# Fitting a nanobody to the strands and loops of a CBS domain protein

How does a binder grip a surface where hydrophobic side chains, acidic groups and exposed backbone lie side by side? Covering the greasy parts pays, but every polar group stripped of its water needs a new partner. That was the problem posed by our target, a CBS domain-containing protein from Chitinophagaceae.

The target sequence was: MVVCIFHDHGSRYVGKIYNDQWMMERGFLDVKTFRDIVNGRANQKLVTVTPGHIVSEAVELMKKHDIEQIPVMQDNELVGSLSESGLFQKIFSNPEIKNAKVSSVIEHAYPVVDFVTPVEKIGNLINKENGAVLAKDEKGEYHIVTKYDVIQSLAK

The starting nanobody was: QVQLQESGGGLVMTGGSLRLSCAVSGRTLSVNFVAWFRQAPGKEREFVSGMYPKYDIAYSADSVKDRFTISRDKTKNTVYLQMNSLKPEDTAVYYCAAQVEQSPYSQLSPLAYDYWGQGTQVTVSS

Predicted complex (target, then binder):
Amino acid sequence: MVVCIFHDHGSRYVGKIYNDQWMMERGFLDVKTFRDIVNGRANQKLVTVTPGHIVSEAVELMKKHDIEQIPVMQDNELVGSLSESGLFQKIFSNPEIKNAKVSSVIEHAYPVVDFVTPVEKIGNLINKENGAVLAKDEKGEYHIVTKYDVIQSLAK
Amino acid sequence: QVQLQESGGGLVMTGGSLRLSCAVSGRTLSVNFVAWFRQAPGKEREFVSGMYPKYDIAYSADSVKDRFTISRDKTKNTVYLQMNSLKPEDTAVYYCAAQVEQSPYSQLSPLAYDYWGQGTQVTVSS
């Protein structure tokens, strides 16, 4: 039996999580996952920067691609992130930062999940500290899911 | 199997400095990220600073980023936390933690870390 409480938190999930995962593994639940979000998109290249990029270059990439979050990658490994809001605060406080390296303003890396992770769990991981969630595919390449992607996957 | 040993804690006056050390031993090449956490009395463990030893890429919590610097000595497998301009609110037990592989938990969360040291006390007096 699944105990559900419908209000400001997710206490309904205790028994449900166990049963839902078992049923999902056997195909009884049609639950959207990270893979479903990725497969539902056109061939999109992950937009990233390196720690050696200049902050102004990262800002221009965010503007060009209309994104608020960008992963920082070194040798195809996730080593951090940048956020538009975080960069704004830093640049506003010290304009010289726009000419500094990304490594000087780098933020923590996004959570990394697997492709079968349910959209609901992805949504719970996305918050003001984590603007996105990544997953690594079988070829070792990263894919990103943002708040926007989660919202779009849940819209009719 | 990774072992972590903190040292360098102690009593210091407001405005003073301390350098904490975290000696990393065992399967050190498997370590993805090393972080410092701290826990004040009655509070939960909070992220202070961390780094990727392989790339020398580091970041710190906003509350300490202008005062604390994380670094490493590659030859000794030791990670340091240089703490400057210390304040009474920095008083806590400081823990070193190691992450072996990327996690579905935020690196700001203690749950993202596989190995922990025993902690070293830092006390900042006025």
């Amino acid at each position: 039996m699944v105990v559900c409480i419908f209000h400001d938190h997710g206490s309904r999930y205790v028994g449900k999580i166990y049963n839902d995962q078992w049923m999902m593994e056997r195909g009884f639940l049609d639950v959207k996952t990270f893979r479903d979000i990725v497969n539902g998109r056109a061939n999109q290249k992950l937009v990233t920067v390196t720690p050696g990029h200049i902050v102004s270059e990262a800002v221009e990439l965010m503007k060009k691609h209309d994104i608020e979050q960008i992963p920082v990658m070194q040798d195809n490994e996730l080593v951090g992130s940048l956020s538009e809001s975080g960069l704004f605060q830093k640049i506003f406080s010290n304009p010289e930062i726009k000419n500094a390296k990304v490594s000087s303003v780098i933020e923590h890396a996004y959570p990394v999940v697997d492709f079968v992770t349910p959209v609901e769990k992805i949504g719970n991981l996305i918050n003001k500290e984590n603007g996105a969630v990544l997953a690594k595919d079988e070829k070792g390449e990263y894919h990103i899911v943002t708040k926007y992607d989660v919202i779009q996957s849940l819209a009719k | 199997q990774v072992q972590l040993q903190e040292s360098g804690g102690g009593l210091v006056m407001t405005g003073g400095s301390l350098r904490l050390s975290c000696a990393v031993s065992g399967r050190t090449l498997s370590v993805n990220f090393v972080a410092w956490f701290r826990q004040a009395p009655g509070k939960e463990r909070e992220f202070v600073s961390g780094m990727y030893p392989k790339y020398d890429i580091a970041y710190s919590a906003d509350s300490v980023k202008d005062r604390f610097t994380i670094s490493r000595d590659k030859t000794k497998n030791t990670v340091y936390l240089q703490m400057n301009s210390l304040k009474p609110e920095d008083t806590a037990v400081y823990y070193c933690a190691a992450q072996v592989e990327q996690s579905p938990y935020s690196q700001l969360s203690p749950l993202a870390y596989d190995y922990w040291g025993q902690g070293t006390q830092v006390t900042v007096s006025s």

Every structure and outcome here was computed, and none was measured in the laboratory. Residues are numbered sequentially along each chain, not by an antibody scheme. Each design was made from the best one so far, which I will call the parent sequence.

## CDR3 and CDR2 around target His108

The first design combined p.Gln102Pro and p.Leu108Arg in CDR3. Binder Gln102 had rested on target Val112 and hydrogen-bonded to Tyr142 and the Leu78 backbone, while binder Leu108 lay against target His108 and Glu129. According to the prediction, this variant bound far worse than the parent sequence. No reliable pose emerged. Proline cannot reproduce glutamine's hydrogen bonds, but the pair did not separate the two effects.

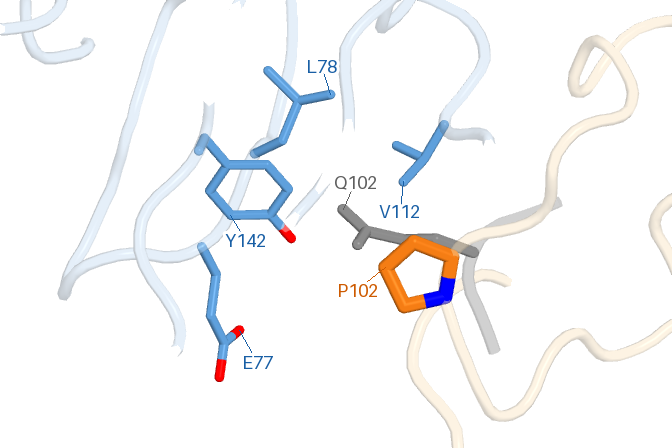
The p.Gln102Pro site, with the old side chain gray, the new one orange, and target Glu77, Leu78, Val112 and Tyr142 blue. These views use one predicted model apiece and draw its polar contacts as dashes; only those that persist from model to model count as bonds in the text.

In CDR2, p.Tyr59Glu replaced a ring that lay along target Ile106, Glu107 and His108. There was reason to expect much weaker binding. The nanobody could not be placed with confidence, plausibly because a broad packing surface had given way to a negative charge beside target Glu107.

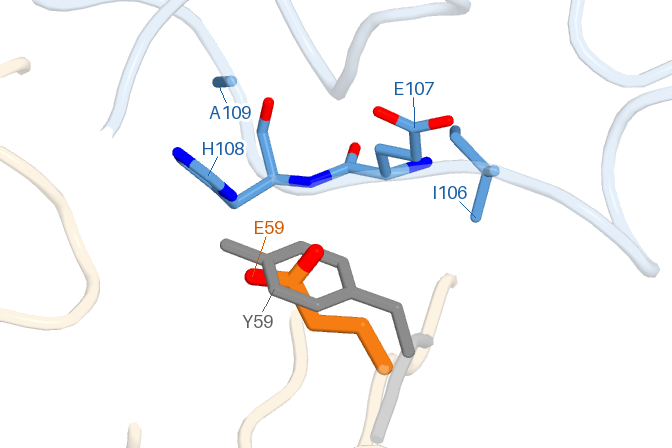
The p.Tyr59Glu site beside target Ile106, Glu107, His108 and Ala109.

Then p.Leu108Arg came alone, changing the leucine that touched target His108 and Glu129. The variant was predicted to lose much of its affinity. It had no dependable pose, so arginine sufficed to do harm without the proline. A nearby glutamate might look inviting to a cation, but this spot apparently preferred compact, nonpolar packing.

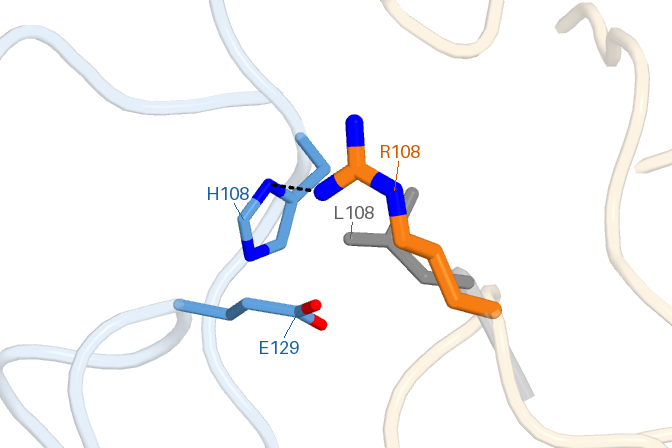
The p.Leu108Arg site with target His108 and Glu129.

## CDR2 and the target's acidic turn

The substitution p.Tyr55Asp removed a ring that leaned on target Gln74, Asp75 and Val79. With it in place, the modelled target was engaged far worse than by the parent sequence. The binding geometry became uncertain. Aspartate probably lost the ring's packing while bringing a like charge toward target Asp75 and Glu77.

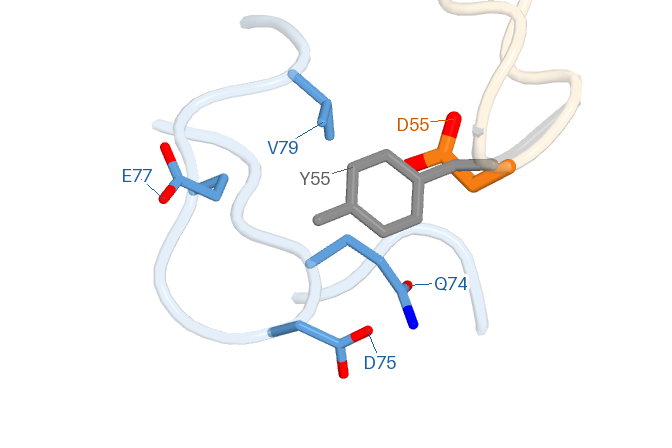
The p.Tyr55Asp variant laid onto the parent's pose, with target Gln74, Asp75, Glu77 and Val79.

Next, p.Ala58Thr enlarged a residue that only grazed target Ser103 and Ile106. In the model, this variant behaved as an improved binder, and it became the parent sequence. Threonine itself merely brushed target Ile106. Elsewhere, target Glu77 gained a salt bridge from binder Lys54, along with packing and a hydrogen bond from binder Tyr55, while binder Ile57 and Tyr59 let go of target Gln74 and Ile106, respectively. The benefit was probably indirect, through a shift in how CDR2 sat.

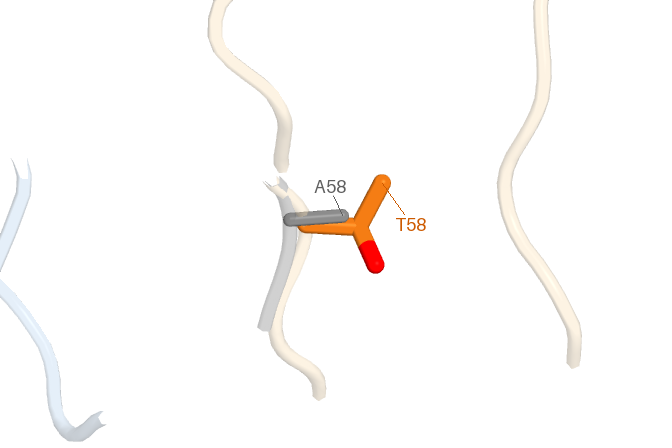
The p.Ala58Thr site, with no target residue close enough to be drawn.

Binder Tyr55 now touched target Gln74, Asp75, Glu77 and Val79, hydrogen-bonding to Glu77 and the Gln74 backbone. Its replacement, p.Tyr55Met, seemed to diminish predicted affinity sharply. No convincing complex was found, suggesting that flexible hydrophobic bulk could not stand in for a flat ring bearing a hydrogen-bond donor.

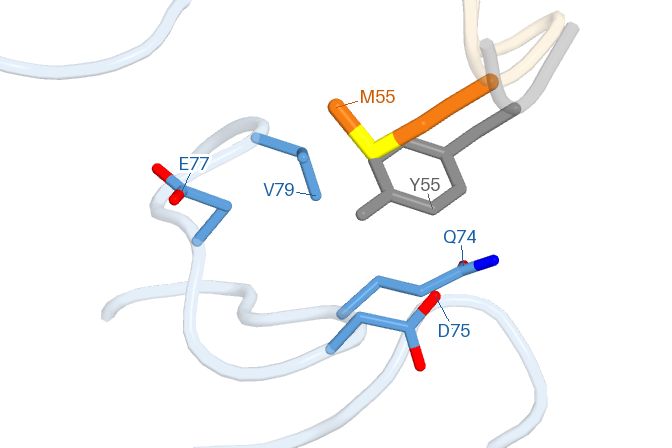
The p.Tyr55Met site among target Gln74, Asp75, Glu77 and Val79.

## CDR3 at target Val112

With p.Ser103Tyr, the change fell on a binder serine whose backbone hydrogen-bonded to that of target Val112. According to the prediction, the variant bound far worse than the parent sequence. Tyrosine only skimmed target Pro111 and Val112, and the backbone bond vanished, as did the bond from binder Gln102 to target Tyr142. Binder Ile57 did pick up target Ile106. Even a backbone contact can depend on its side chain, and this one likely needed a small residue to get close.

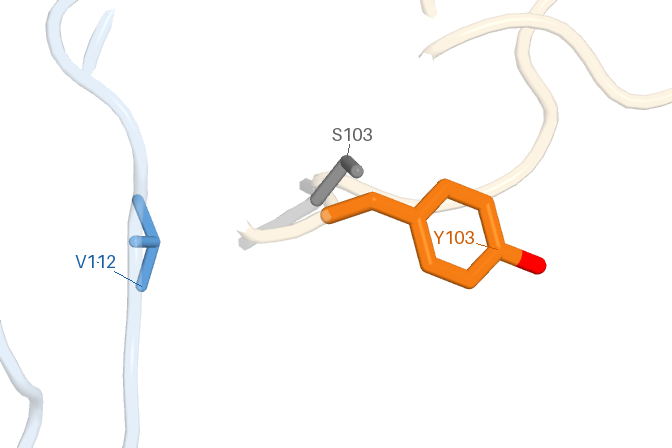
The p.Ser103Tyr site next to target Val112.

## CDR2 over target Val79

One design paired p.Tyr52Val with p.Thr58Met. The tyrosine had covered target Val79, and the threonine had lightly touched target Ile106. There was reason to expect that the pair made binding much weaker. Both new residues made only glancing contact with those partners. Binder Ile57 and Tyr59 gained contacts, but binder Ser103 lost its backbone bond to target Val112. Either substitution could have been responsible.

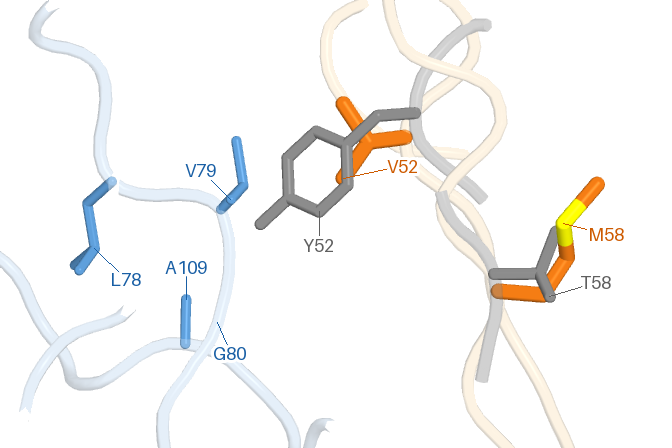
The p.Tyr52Val and p.Thr58Met sites, with target Leu78, Val79, Gly80 and Ala109.

The single substitution p.Tyr52Ile altered that same ring over target Val79. This variant was predicted to lose a great deal of affinity. Isoleucine still met the valine, and binder Tyr55 and Tyr59 found new hydrogen bonds, but packing on target Pro51 and Asp75 and the bond to target Tyr142 were lost. Perhaps the ring had helped hold the surrounding loops in position.

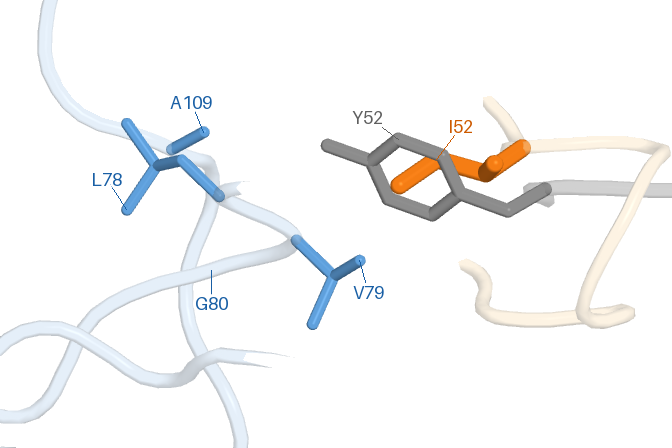
The p.Tyr52Ile site facing target Leu78, Val79, Gly80 and Ala109.

Nearby, p.Ile57Gln changed a side chain nestled against target Pro51 and Val79. With glutamine in place, the modelled target was engaged far worse than by the parent sequence. There was no trustworthy pose, and I would infer that an amide was poorly suited to these two nonpolar partners.

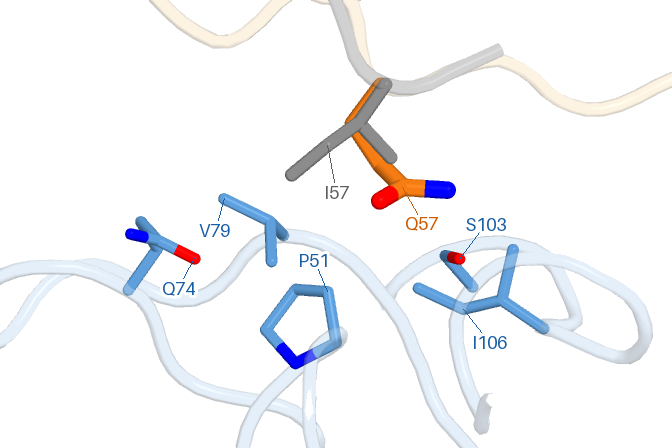
The p.Ile57Gln site with target Pro51, Gln74, Val79, Ser103 and Ile106.

What about p.Ile57Leu, at the same contact with target Pro51 and Val79? Computationally, this variant behaved as a compromised binder, though less so than the glutamine variant. Leucine kept both partners, so the contacts did not explain the loss. Isoleucine's branching at the beta carbon may have suited the local shape better.

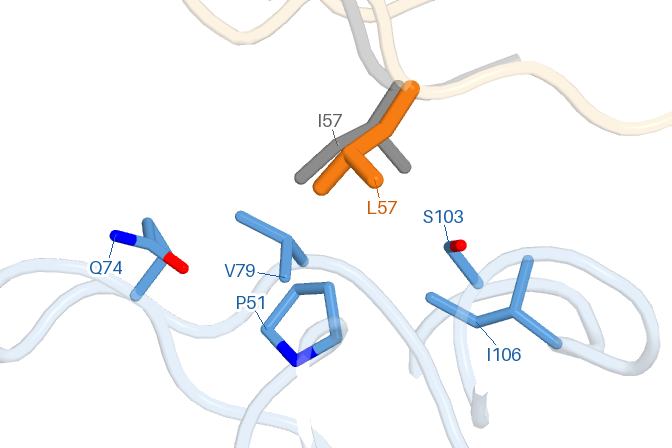
The p.Ile57Leu site with target Pro51, Gln74, Val79, Ser103 and Ile106.

## Beside target Glu129 and Glu77

Back in CDR3, p.Leu108Asn exchanged the leucine lying on target His108 and Glu129 for a polar residue of similar size. It seemed to diminish computed affinity greatly. The complex could not be modelled confidently. Together with the arginine result, this pointed to a need for hydrophobic surface, even against polar neighbours.

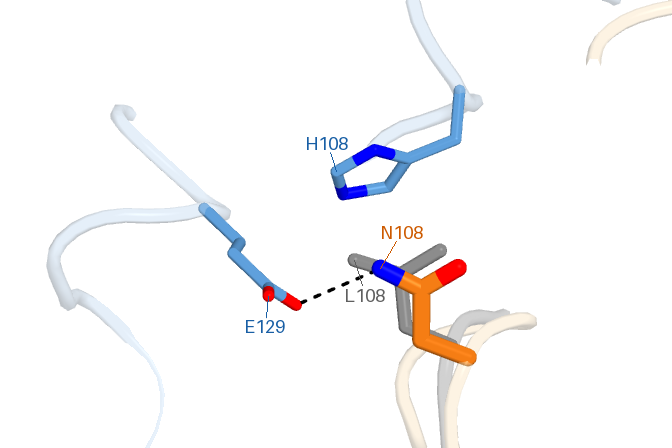
The p.Leu108Asn site beside target His108 and Glu129.

In CDR2, p.Tyr55His replaced the ring that spanned target Gln74, Asp75, Glu77 and Val79. According to the prediction, the variant bound better than the parent sequence, and it was carried forward with Thr58. Histidine kept the hydrogen bond to target Glu77 and the packing on the other three, although the Gln74 backbone bond and Glu77 packing disappeared. Unlike aspartate or methionine, it preserved an aromatic hydrogen-bond donor. A smaller ring may have fitted more comfortably, but the contacts alone did not account for the gain.

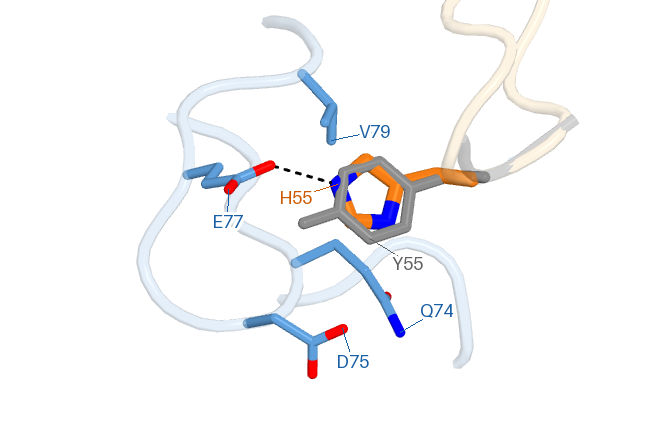
The p.Tyr55His site among target Gln74, Asp75, Glu77 and Val79.

## The three loops around the target's Leu78 strand

Another design joined p.Tyr52His, at the ring covering target Val79, with p.Ser103Phe, at the backbone link to target Val112. There was reason to expect weaker binding. Histidine stayed against Val79 and added a hydrogen bond to its backbone. Phenylalanine scarcely reached target Pro111 and Val112, and both the backbone link and binder Gln102's bond to target Tyr142 were lost. That echoed p.Ser103Tyr and cast suspicion on the phenylalanine, though neither substitution was tested alone.

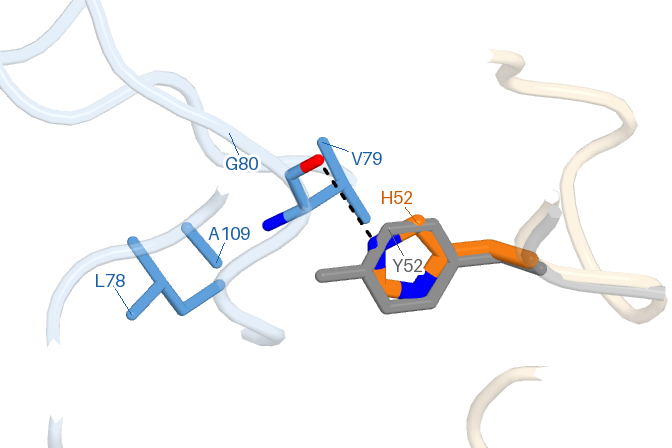
The p.Tyr52His site facing target Leu78, Val79, Gly80 and Ala109.

Then came p.Asn32Tyr with p.Ile57Val. The CDR1 asparagine had made no lasting contact, whereas the isoleucine sat on target Pro51 and Val79. The variant was predicted to gain affinity, and both substitutions entered the parent sequence. Binder Tyr32 settled against target Glu77 and Leu78 and hydrogen-bonded to the Leu78 backbone. Valine retained isoleucine's partners, and binder Tyr52 gained a bond to the target's Val79 backbone. Fuller engagement of this strand was a plausible cause, but this design alone could not assign the credit.

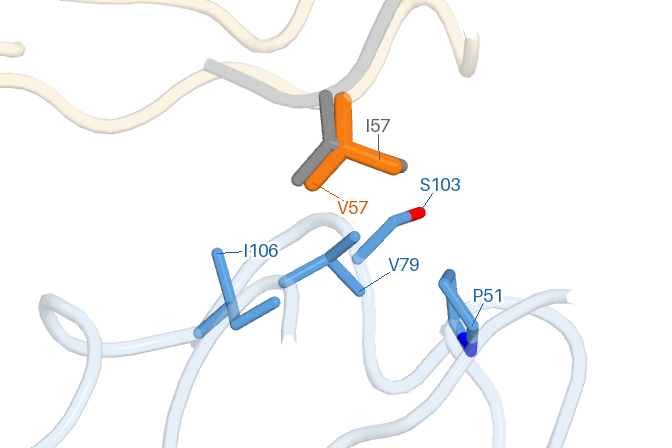
The p.Ile57Val site with target Pro51, Val79, Ser103 and Ile106.

## Along the target loop from Ile106 to Val112

The substitutions p.Thr58Asn and p.Tyr59Arg arrived together. The threonine had been in faint contact with target Ser103 and Ile106, and the tyrosine had lain across target Glu107 and His108. With both in place, the modelled target was engaged far worse than by the parent sequence. Yet asparagine kept the faint contacts, and arginine kept tyrosine's partners while adding target Ile106. The contacts offered no explanation, and the blame could not be divided.

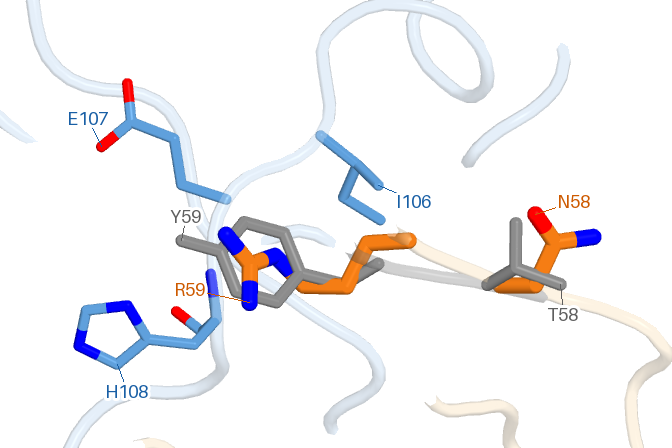
The p.Tyr59Arg and p.Thr58Asn sites near target Ile106, Glu107 and His108.

In CDR3, p.Ser106Leu replaced a serine that hydrogen-bonded to target Glu129. In the calculation, this variant behaved as a severely compromised binder. Leucine reached target Tyr110, Pro111 and Asn130, and binder Val57 reached target Ile106. However, the serine's bond was gone, binder Ser103 and Gln107 lost their bonds to the target backbone at Val112 and Ala109, and binder Gln102 no longer packed against target Tyr142. The extra bulk probably pushed CDR3 out of register.

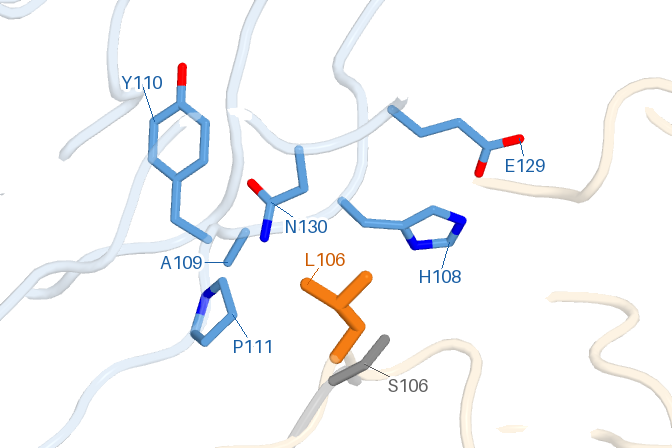
The p.Ser106Leu site with target His108, Ala109, Tyr110, Pro111, Glu129 and Asn130.

The substitution p.Val57Ile restored the original residue where valine touched target Pro51 and Val79. It seemed to leave predicted affinity essentially intact, and the parent sequence kept valine. Isoleucine contacted target Pro51 and Ile106, so either beta-branched residue apparently served. This reversal also indicated that p.Asn32Tyr had supplied the earlier pair's gain.

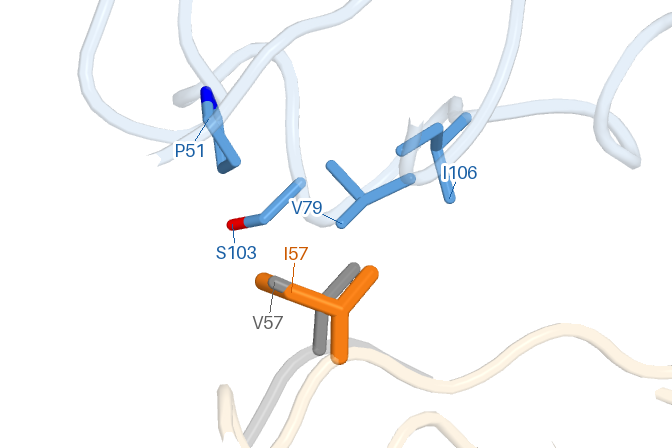
The p.Val57Ile site with target Pro51, Val79, Ser103 and Ile106.

## The whole interface

The best design carried p.Asn32Tyr, p.Tyr55His, p.Ile57Val and p.Ala58Thr. Its interface was modelled with confidence, and it was predicted to bind far better than the starting nanobody.

Its sequence was: QVQLQESGGGLVMTGGSLRLSCAVSGRTLSVYFVAWFRQAPGKEREFVSGMYPKHDVTYSADSVKDRFTISRDKTKNTVYLQMNSLKPEDTAVYYCAAQVEQSPYSQLSPLAYDYWGQGTQVTVSS

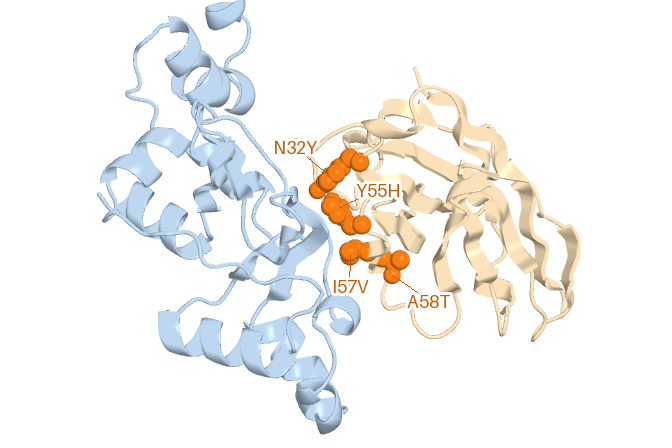
The whole final complex, with the target pale blue, the binder pale orange and side chains that differ from the start as orange spheres.

So what did this target want? Along its stretch from Gln74 to Val79, the predictions favored rings that could also hydrogen-bond: tyrosine at binder positions 32 and 52, and histidine ahead of tyrosine at 55. They favored valine or isoleucine at 57 against target Pro51, threonine at 58, probably for loop shape, and tyrosine at 59 across target Glu107 and His108.

In the binder's CDR3, they favored keeping small serines at 103 and 106, hydrogen-bonding glutamines at 102 and 107, and a hydrophobic leucine at 108. They argued against acids at 55 and 59, aliphatic replacements for the rings at 52 and 55, and polar residues at 57 and 108. They also argued against bulk at 103 or 106, where larger side chains came at the cost of hydrogen bonds to the target's backbone.